# Changing a minibinder one residue at a time against a maleylpyruvate isomerase domain protein

A histidine sits on one of the target's helices, at the point where the first and last helices of a 64-residue minibinder both reach the surface. The target is an alphaproteobacterial protein annotated as containing a mycothiol-dependent maleylpyruvate isomerase metal-binding domain.

Target sequence: MSDLDLRRRELRERQGAGARYDAPEAPAEALDLMRRGAANFARILNDLSDAALCETVPRWLSRAHAVAMVGLQARAMCTALAALQRGENASGDIAWSVARSAIDVTASLPPRALRNLFAHSQVHLNVVLRDLRGEDWGIALESGGGPSWTIADIPHRRATTLWQAAADLENGAVLGRDLPFNSPGTGAD

Starting binder: MKFKNEEEMLEAMAEFFDKKKEKYPELWKSDSEEGLEFQYKVWNEMFEELFGDLTSEEIDELED

A model of the two together, with the target as the first chain:
Amino acid sequence: MSDLDLRRRELRERQGAGARYDAPEAPAEALDLMRRGAANFARILNDLSDAALCETVPRWLSRAHAVAMVGLQARAMCTALAALQRGENASGDIAWSVARSAIDVTASLPPRALRNLFAHSQVHLNVVLRDLRGEDWGIALESGGGPSWTIADIPHRRATTLWQAAADLENGAVLGRDLPFNSPGTGAD
Amino acid sequence: MKFKNEEEMLEAMAEFFDKKKEKYPELWKSDSEEGLEFQYKVWNEMFEELFGDLTSEEIDELED
């Protein structure tokens, strides 16, 4: 039996047959919101032309900058989650913030590369979160002086990013009425 | 095995979405409750069909 077959069997055992199964400890509402946000963002991005990605929108120098931020955040979250699963420390700041300079450089990529960045990074993040065990959700992220964060806070932060960015791509058309914002850090300290 | 490289994976995703967009163009573009639910269902179907049996390591390793 190949190592790949063992990994797939373990995944199915954790997830259950044909259903998206999350551990009882998982933040079910935040995960639902995040997964819906990913679908909405993917659809909007898929419908945008390459020329439209180069256009300025109210909150971004270009739509490409928004897409770059979304992709880089997922990549950073995957890196943090991998470190925590290895028993290493990871900073919440890494999972929460994307450097402006990285966004600017990444936004200069060809449109195909930007689309690929989102698609790959979002799929990777979805799988990492899908595969978390119940005990993983309580693992702490290091904080630089703000509120304590755990892995369980990542889905809501990602959902906020995905829904806001989708609205930014549409020039804010859906902003405000459908966004599920409840920032974990609001009002702390 | 499922995908030879990142390009093949991304092409399979794009093809899945394009077929749904062609078949259901009004639901694809809708921001109504029905449209958003349809888009979520499409994403879930794509994810289960293409990635249901893949690990995070396998997806990470598709980079060539």

Every structure and binding outcome here is a computed prediction, and none is a measurement.

The histidine is target H120. It lies in a helical stretch running from R112 to R130, which binder helices 1, 3 and 4 all touch. Binder helices 2 and 3 also meet a second stretch of the target, from D32 to D47. Each step makes one change to the parent, meaning the best design so far, and compares the variant with it.

## Step 1: E to A at position 11

Scored against the target, the variant with E to A at position 11 shows essentially no change in predicted affinity. Binder E11, on helix 1, has no consistent contact with the target, and neither does alanine. Elsewhere, binder L36 comes to rest against target N40. Alanine suits a helix and removes no interaction here, which probably explains the tie. The starting design remains the parent.

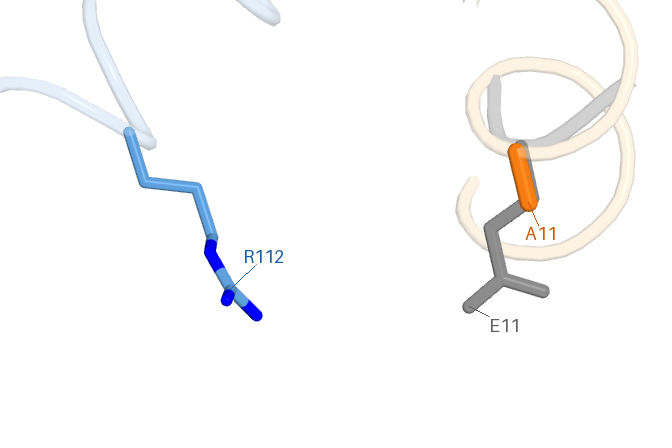
E to A at position 11 near target R112, with the old side chain in gray, the new one in orange and target residues in blue. Dashes in these pictures mark polar contacts in a single prediction; some don't hold up in repeat predictions, and the text doesn't count them.

## Step 2: F to E at position 51

Here is what F to E at position 51 does to this binder: it sharply lowers predicted affinity. In the parent, F51 on helix 3 lays its ring against target V123, while its backbone hydrogen-bonds to target R130. The variant cannot be placed reliably on the target, so there are no new contacts to read. A likely cause is that glutamate must give up its surrounding water to sit against valine, which offers a charge nothing in return. F51 stays.

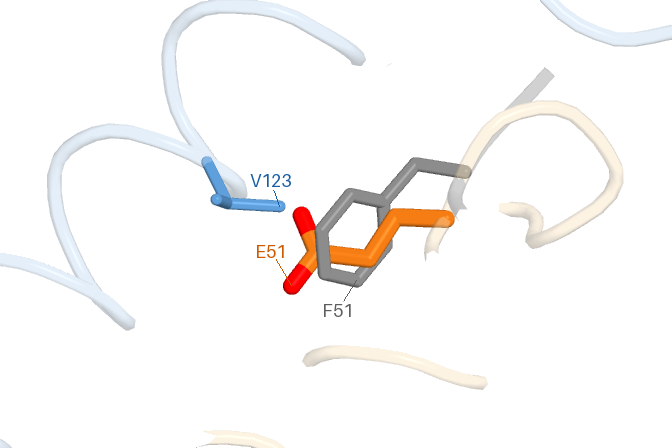
F to E at position 51, shown with target V123.

## Step 3: E to K at position 11

With E to K at position 11, predicted binding is level with the parent. Like glutamate and alanine, lysine finds no lasting partner on the target. Negative, neutral and positive side chains all fare alike, suggesting that this position contributes little in this parent. E11 is kept.

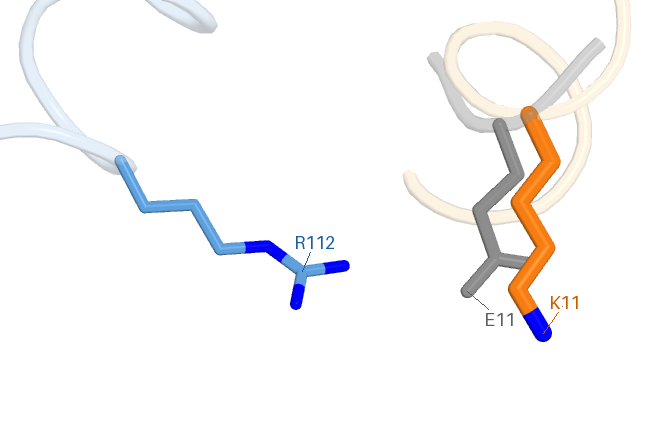
E to K at position 11, shown with target R112.

## Step 4: F to K at position 47

Changing F to K at position 47 renders the binder far less sticky toward the target in the model. F47, one turn from F51 on helix 3, nestles against target R20, N126 and V127. Lysine loses these contacts and brings its positive charge close to target R35. Binder E6 also trades its hydrogen bond to target H120 for contact with N116, and binder S56 leaves target V128. Lost packing and charge repulsion probably both contribute. F47 stays.

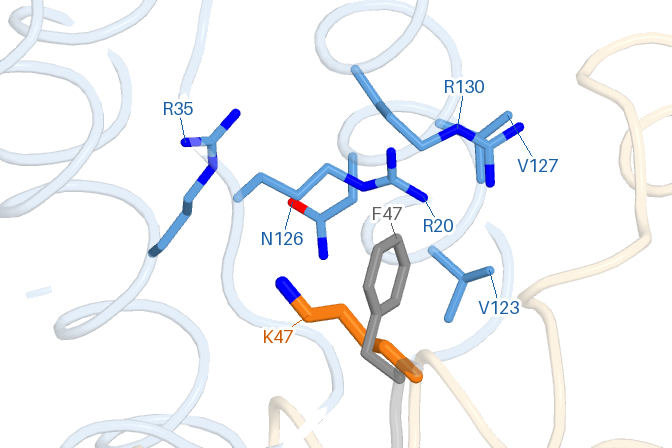
F to K at position 47, shown with target R20, R35, V123, N126, V127 and R130.

## Step 5: E to Y at position 7

What E to Y at position 7 does to predicted binding is leave it about as it is. Binder E7, on helix 1, forms a salt bridge with target R112, whereas tyrosine leans against that arginine. Aromatic rings often pair well with arginine, so one interaction may substitute for the other.

Other contacts shift too. Binder M9 reaches target A119, binder D31 pairs with target R43, and the backbone of binder G52 bonds to target R130. The E6 hydrogen bond and the S56 contact disappear again. The parent is unchanged.

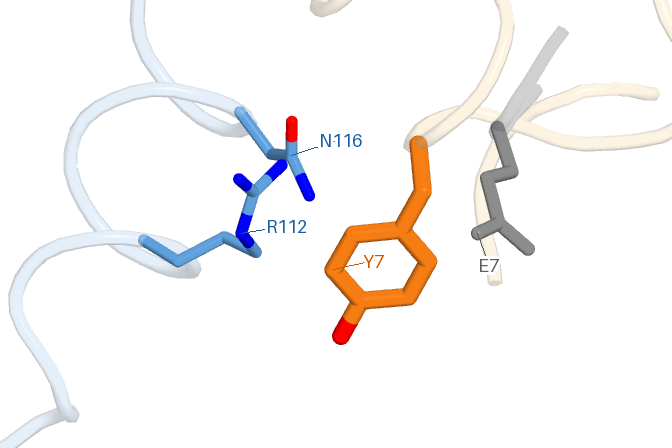
E to Y at position 7, shown with target R112 and N116.

## Step 6: W to H at position 28

The variant with W to H at position 28 has about the same computed affinity as the parent. W28, on helix 2, lies against target R43 and hydrogen-bonds to target D47. The smaller histidine only grazes R43 and loses the bond. Meanwhile, binder L36 meets target N40 and the G52 backbone bonds to target R130. These gains may compensate, or the tryptophan may matter less than its contacts suggest. W28 is kept.

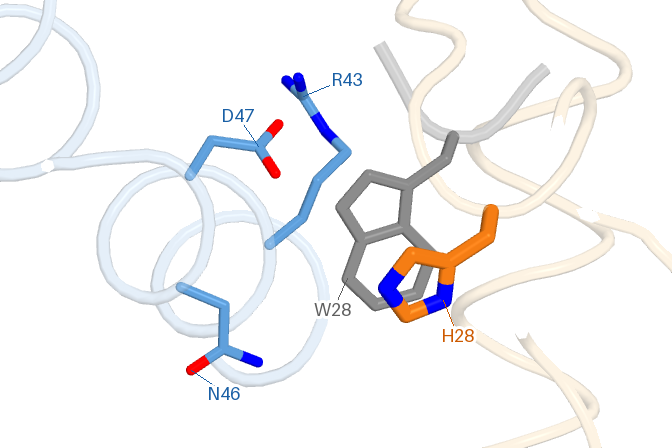
W to H at position 28, shown with target R43, N46 and D47.

## Step 7: L to M at position 54

Changing L to M at position 54 raises this binder's predicted affinity. The residue sits in the loop between helices 3 and 4. Both leucine and methionine hydrogen-bond to target R130 through the backbone, so the local contact does not explain the gain.

The differences lie elsewhere: binder M9 adds target A119, binder F47 adds target V123, and binder D31 forms a salt bridge with target R43. Binder E6 loses its hydrogen bond and S56 its contact. Much of this also happens in step 5 without benefit, so the cause is uncertain. The M54 variant becomes the parent.

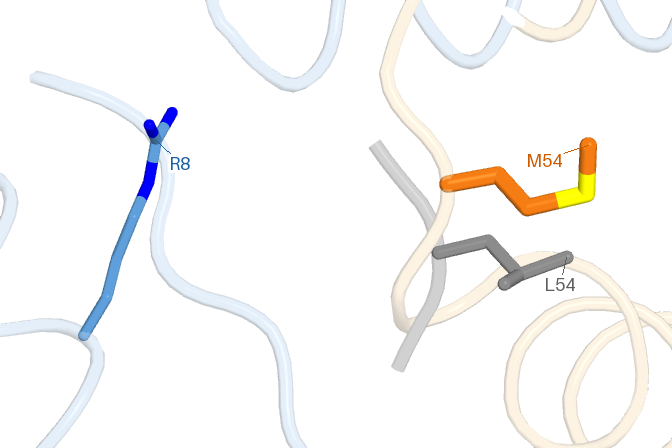
L to M at position 54, shown with target R8.

## Step 8: L to V at position 10

L to V at position 10 is a predicted improvement on the parent. In that parent, L10 on helix 1 touches target R112, R115 and N116. Valine keeps N116, lets go of the arginines and settles against target A119, which binder M9 no longer touches.

Valine is shorter than leucine and branches closer to the backbone. It may fit more snugly beside the small, nonpolar alanine than leucine does among the long, charged arginines. V10 joins M54 in the new parent.

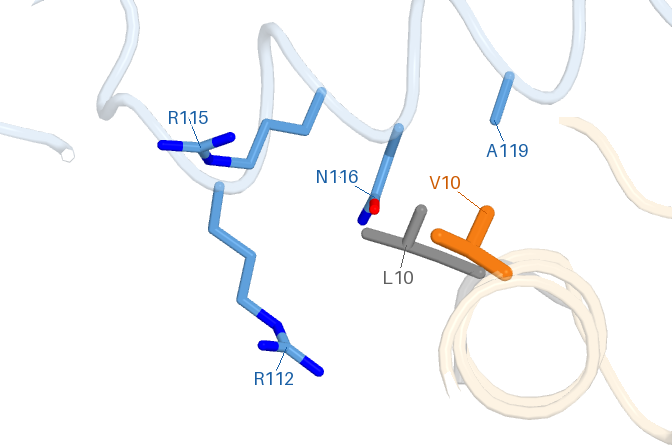
L to V at position 10, shown with target R112, R115, N116 and A119.

## Step 9: M to G at position 9

M to G at position 9 is expected to make the binder much less sticky toward the target. M9, on helix 1, rests against target H120, and glycine has no side chain to maintain that contact. Farther off, binder F17 gains contact with target A42, while F51 loses its backbone bond to target R130. Glycine also tends to destabilize helices, so the loss may reflect both an uncovered histidine and a looser helix 1. M9 stays.

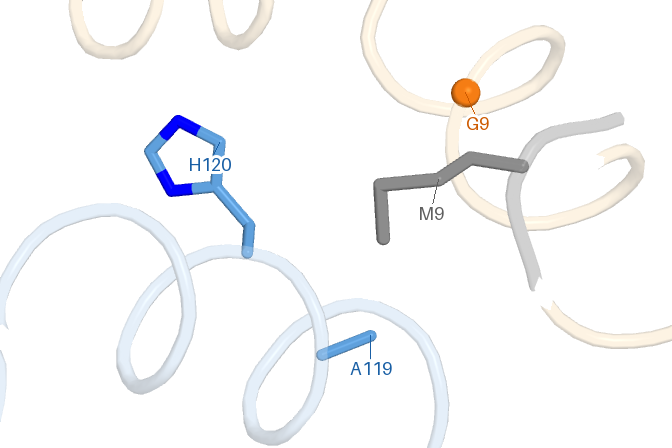
M to G at position 9, shown with target A119 and H120.

## Step 10: D to N at position 18

Changing D to N at position 18 leaves modelled binding much as it is. Binder D18, on helix 1, does not engage the target consistently, and asparagine merely brushes target N46. Removing the charge while preserving the shape seems to matter little at the edge of the site. D18 is kept.

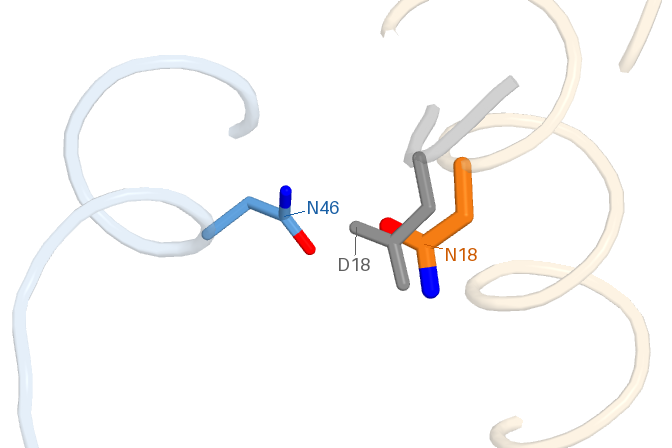
D to N at position 18, shown with target N46.

## Step 11: M to L at position 54

Scored against the target, M to L at position 54 gives no appreciable change in predicted affinity. The backbone bond to target R130 persists with either residue.

This reverses step 7, yet does not undo its gain. The benefit of methionine may depend on position 10, now valine, or may be less robust than it first appeared. Either way, these steps show no general preference for methionine. The parent retains M54.

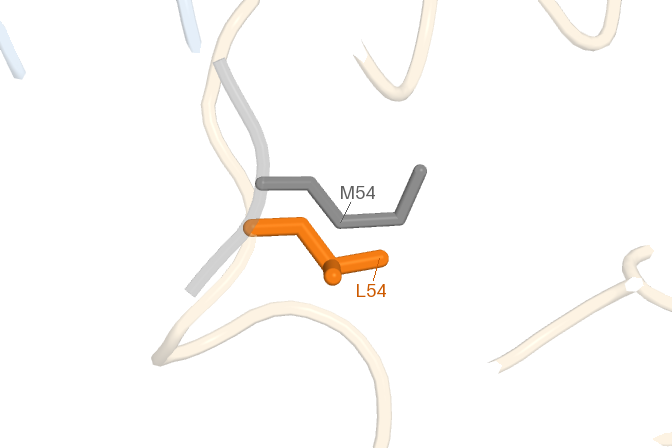
M to L at position 54, with no target residue close enough to be drawn.

## Step 12: E to K at position 15

Here is the predicted effect of E to K at position 15: affinity stays about the same. Neither side chain on helix 1 holds a contact with the target, so the charge reversal probably faces solvent. E15 is kept.

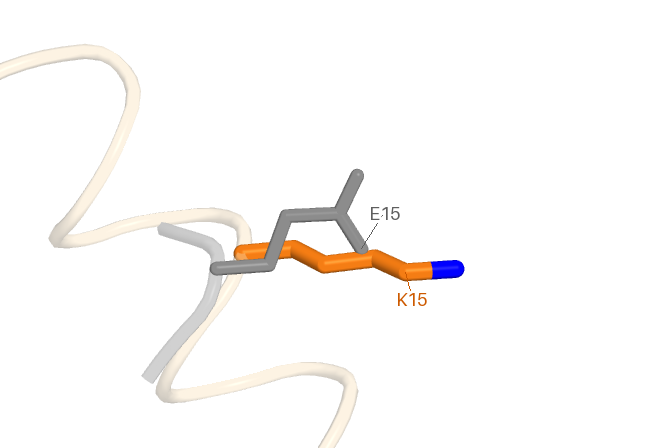
E to K at position 15, with no target residue close enough to be drawn.

## Step 13: E to D at position 7

E to D at position 7 ties with the parent in computed binding. Binder E7 now has both a salt bridge to target R112 and a hydrogen bond to target N116. Aspartate preserves both despite being one carbon shorter. Together with the tyrosine result, this suggests that the flexible arginine accommodates quite different partners. E7 is kept.

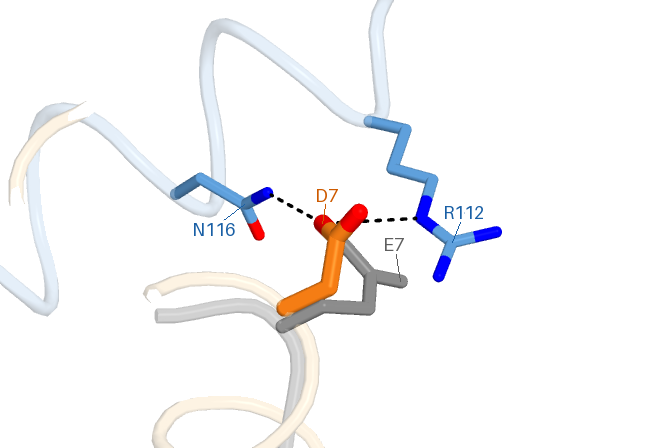
E to D at position 7, shown with target R112 and N116.

## Step 14: E to H at position 48

In the model, E to H at position 48 makes the binder no more or less sticky. E48, on helix 3, touches G18 in a target loop, while histidine makes no persistent contact. That touch apparently contributes little. E48 is kept.

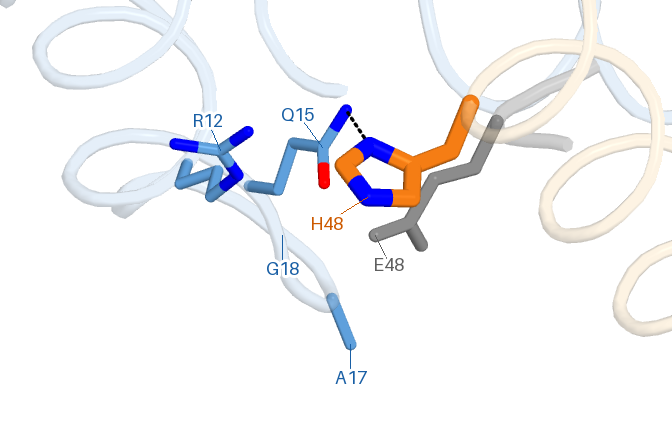
E to H at position 48, shown with target R12, Q15, A17 and G18.

## Step 15: L to H at position 36

L to H at position 36 leaves predicted binding roughly where it is. L36, on helix 3, sits against target N40, whereas histidine meets target W163. Histidine can pair favorably with an aromatic ring, but the exchange appears to be an even one. L36 is kept.

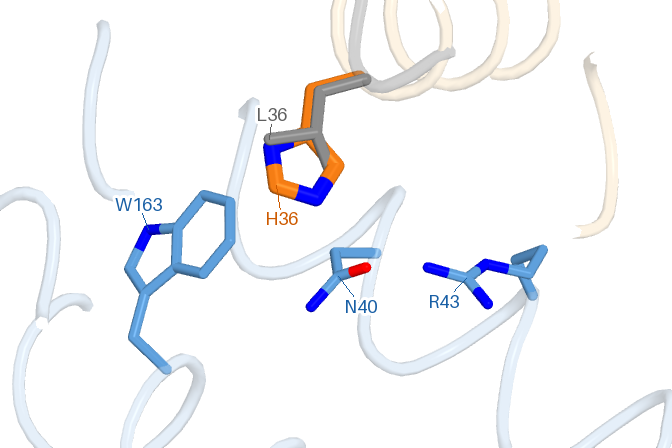
L to H at position 36, shown with target N40, R43 and W163.

## The resulting design

The best design is the one from step 8, carrying L to M at position 54 and L to V at position 10. It is predicted to bind better than the start, and its interface is modelled with confidence.

Final binder: MKFKNEEEMVEAMAEFFDKKKEKYPELWKSDSEEGLEFQYKVWNEMFEELFGDMTSEEIDELED

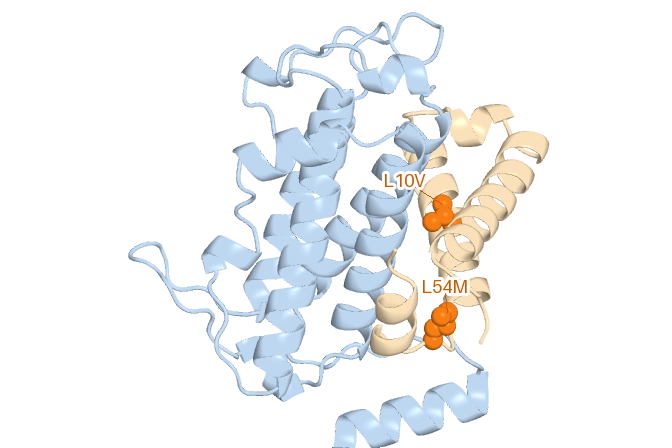
The whole final complex, with the target in pale blue, the binder in pale orange and the side chains that differ from the start as orange spheres.

## What this target wants from a binder

The predictions favor nonpolar coverage of the target helix around H120. Binder M9 lies against that histidine, while F47 and F51 cover target V123, with F47 extending to N126 and V127. Keep substantial hydrophobic side chains at these binder positions. At position 10, the more compact valine is favored over leucine beside target N116 and A119.

Binder Y40 lies against target R35 and R36, binder W43 covers target A38, A39, A42 and Q122, and binder I59 meets target H120, V123 and H124. These look central, but no step tests them.

The surrounding positions are more forgiving. Binder position 7 accepts glutamate, aspartate or tyrosine opposite target R112, and position 54 bonds to target R130 through its backbone with either leucine or methionine. The changes tried at 11, 15, 18, 28, 36 and 48 have little predicted effect, although E11 pairs with target R112 in the final model and is not retested there.

Above all, the predictions argue against glycine at binder position 9, a negative charge at 51 against target V123, and a positive charge at 47 near target R35.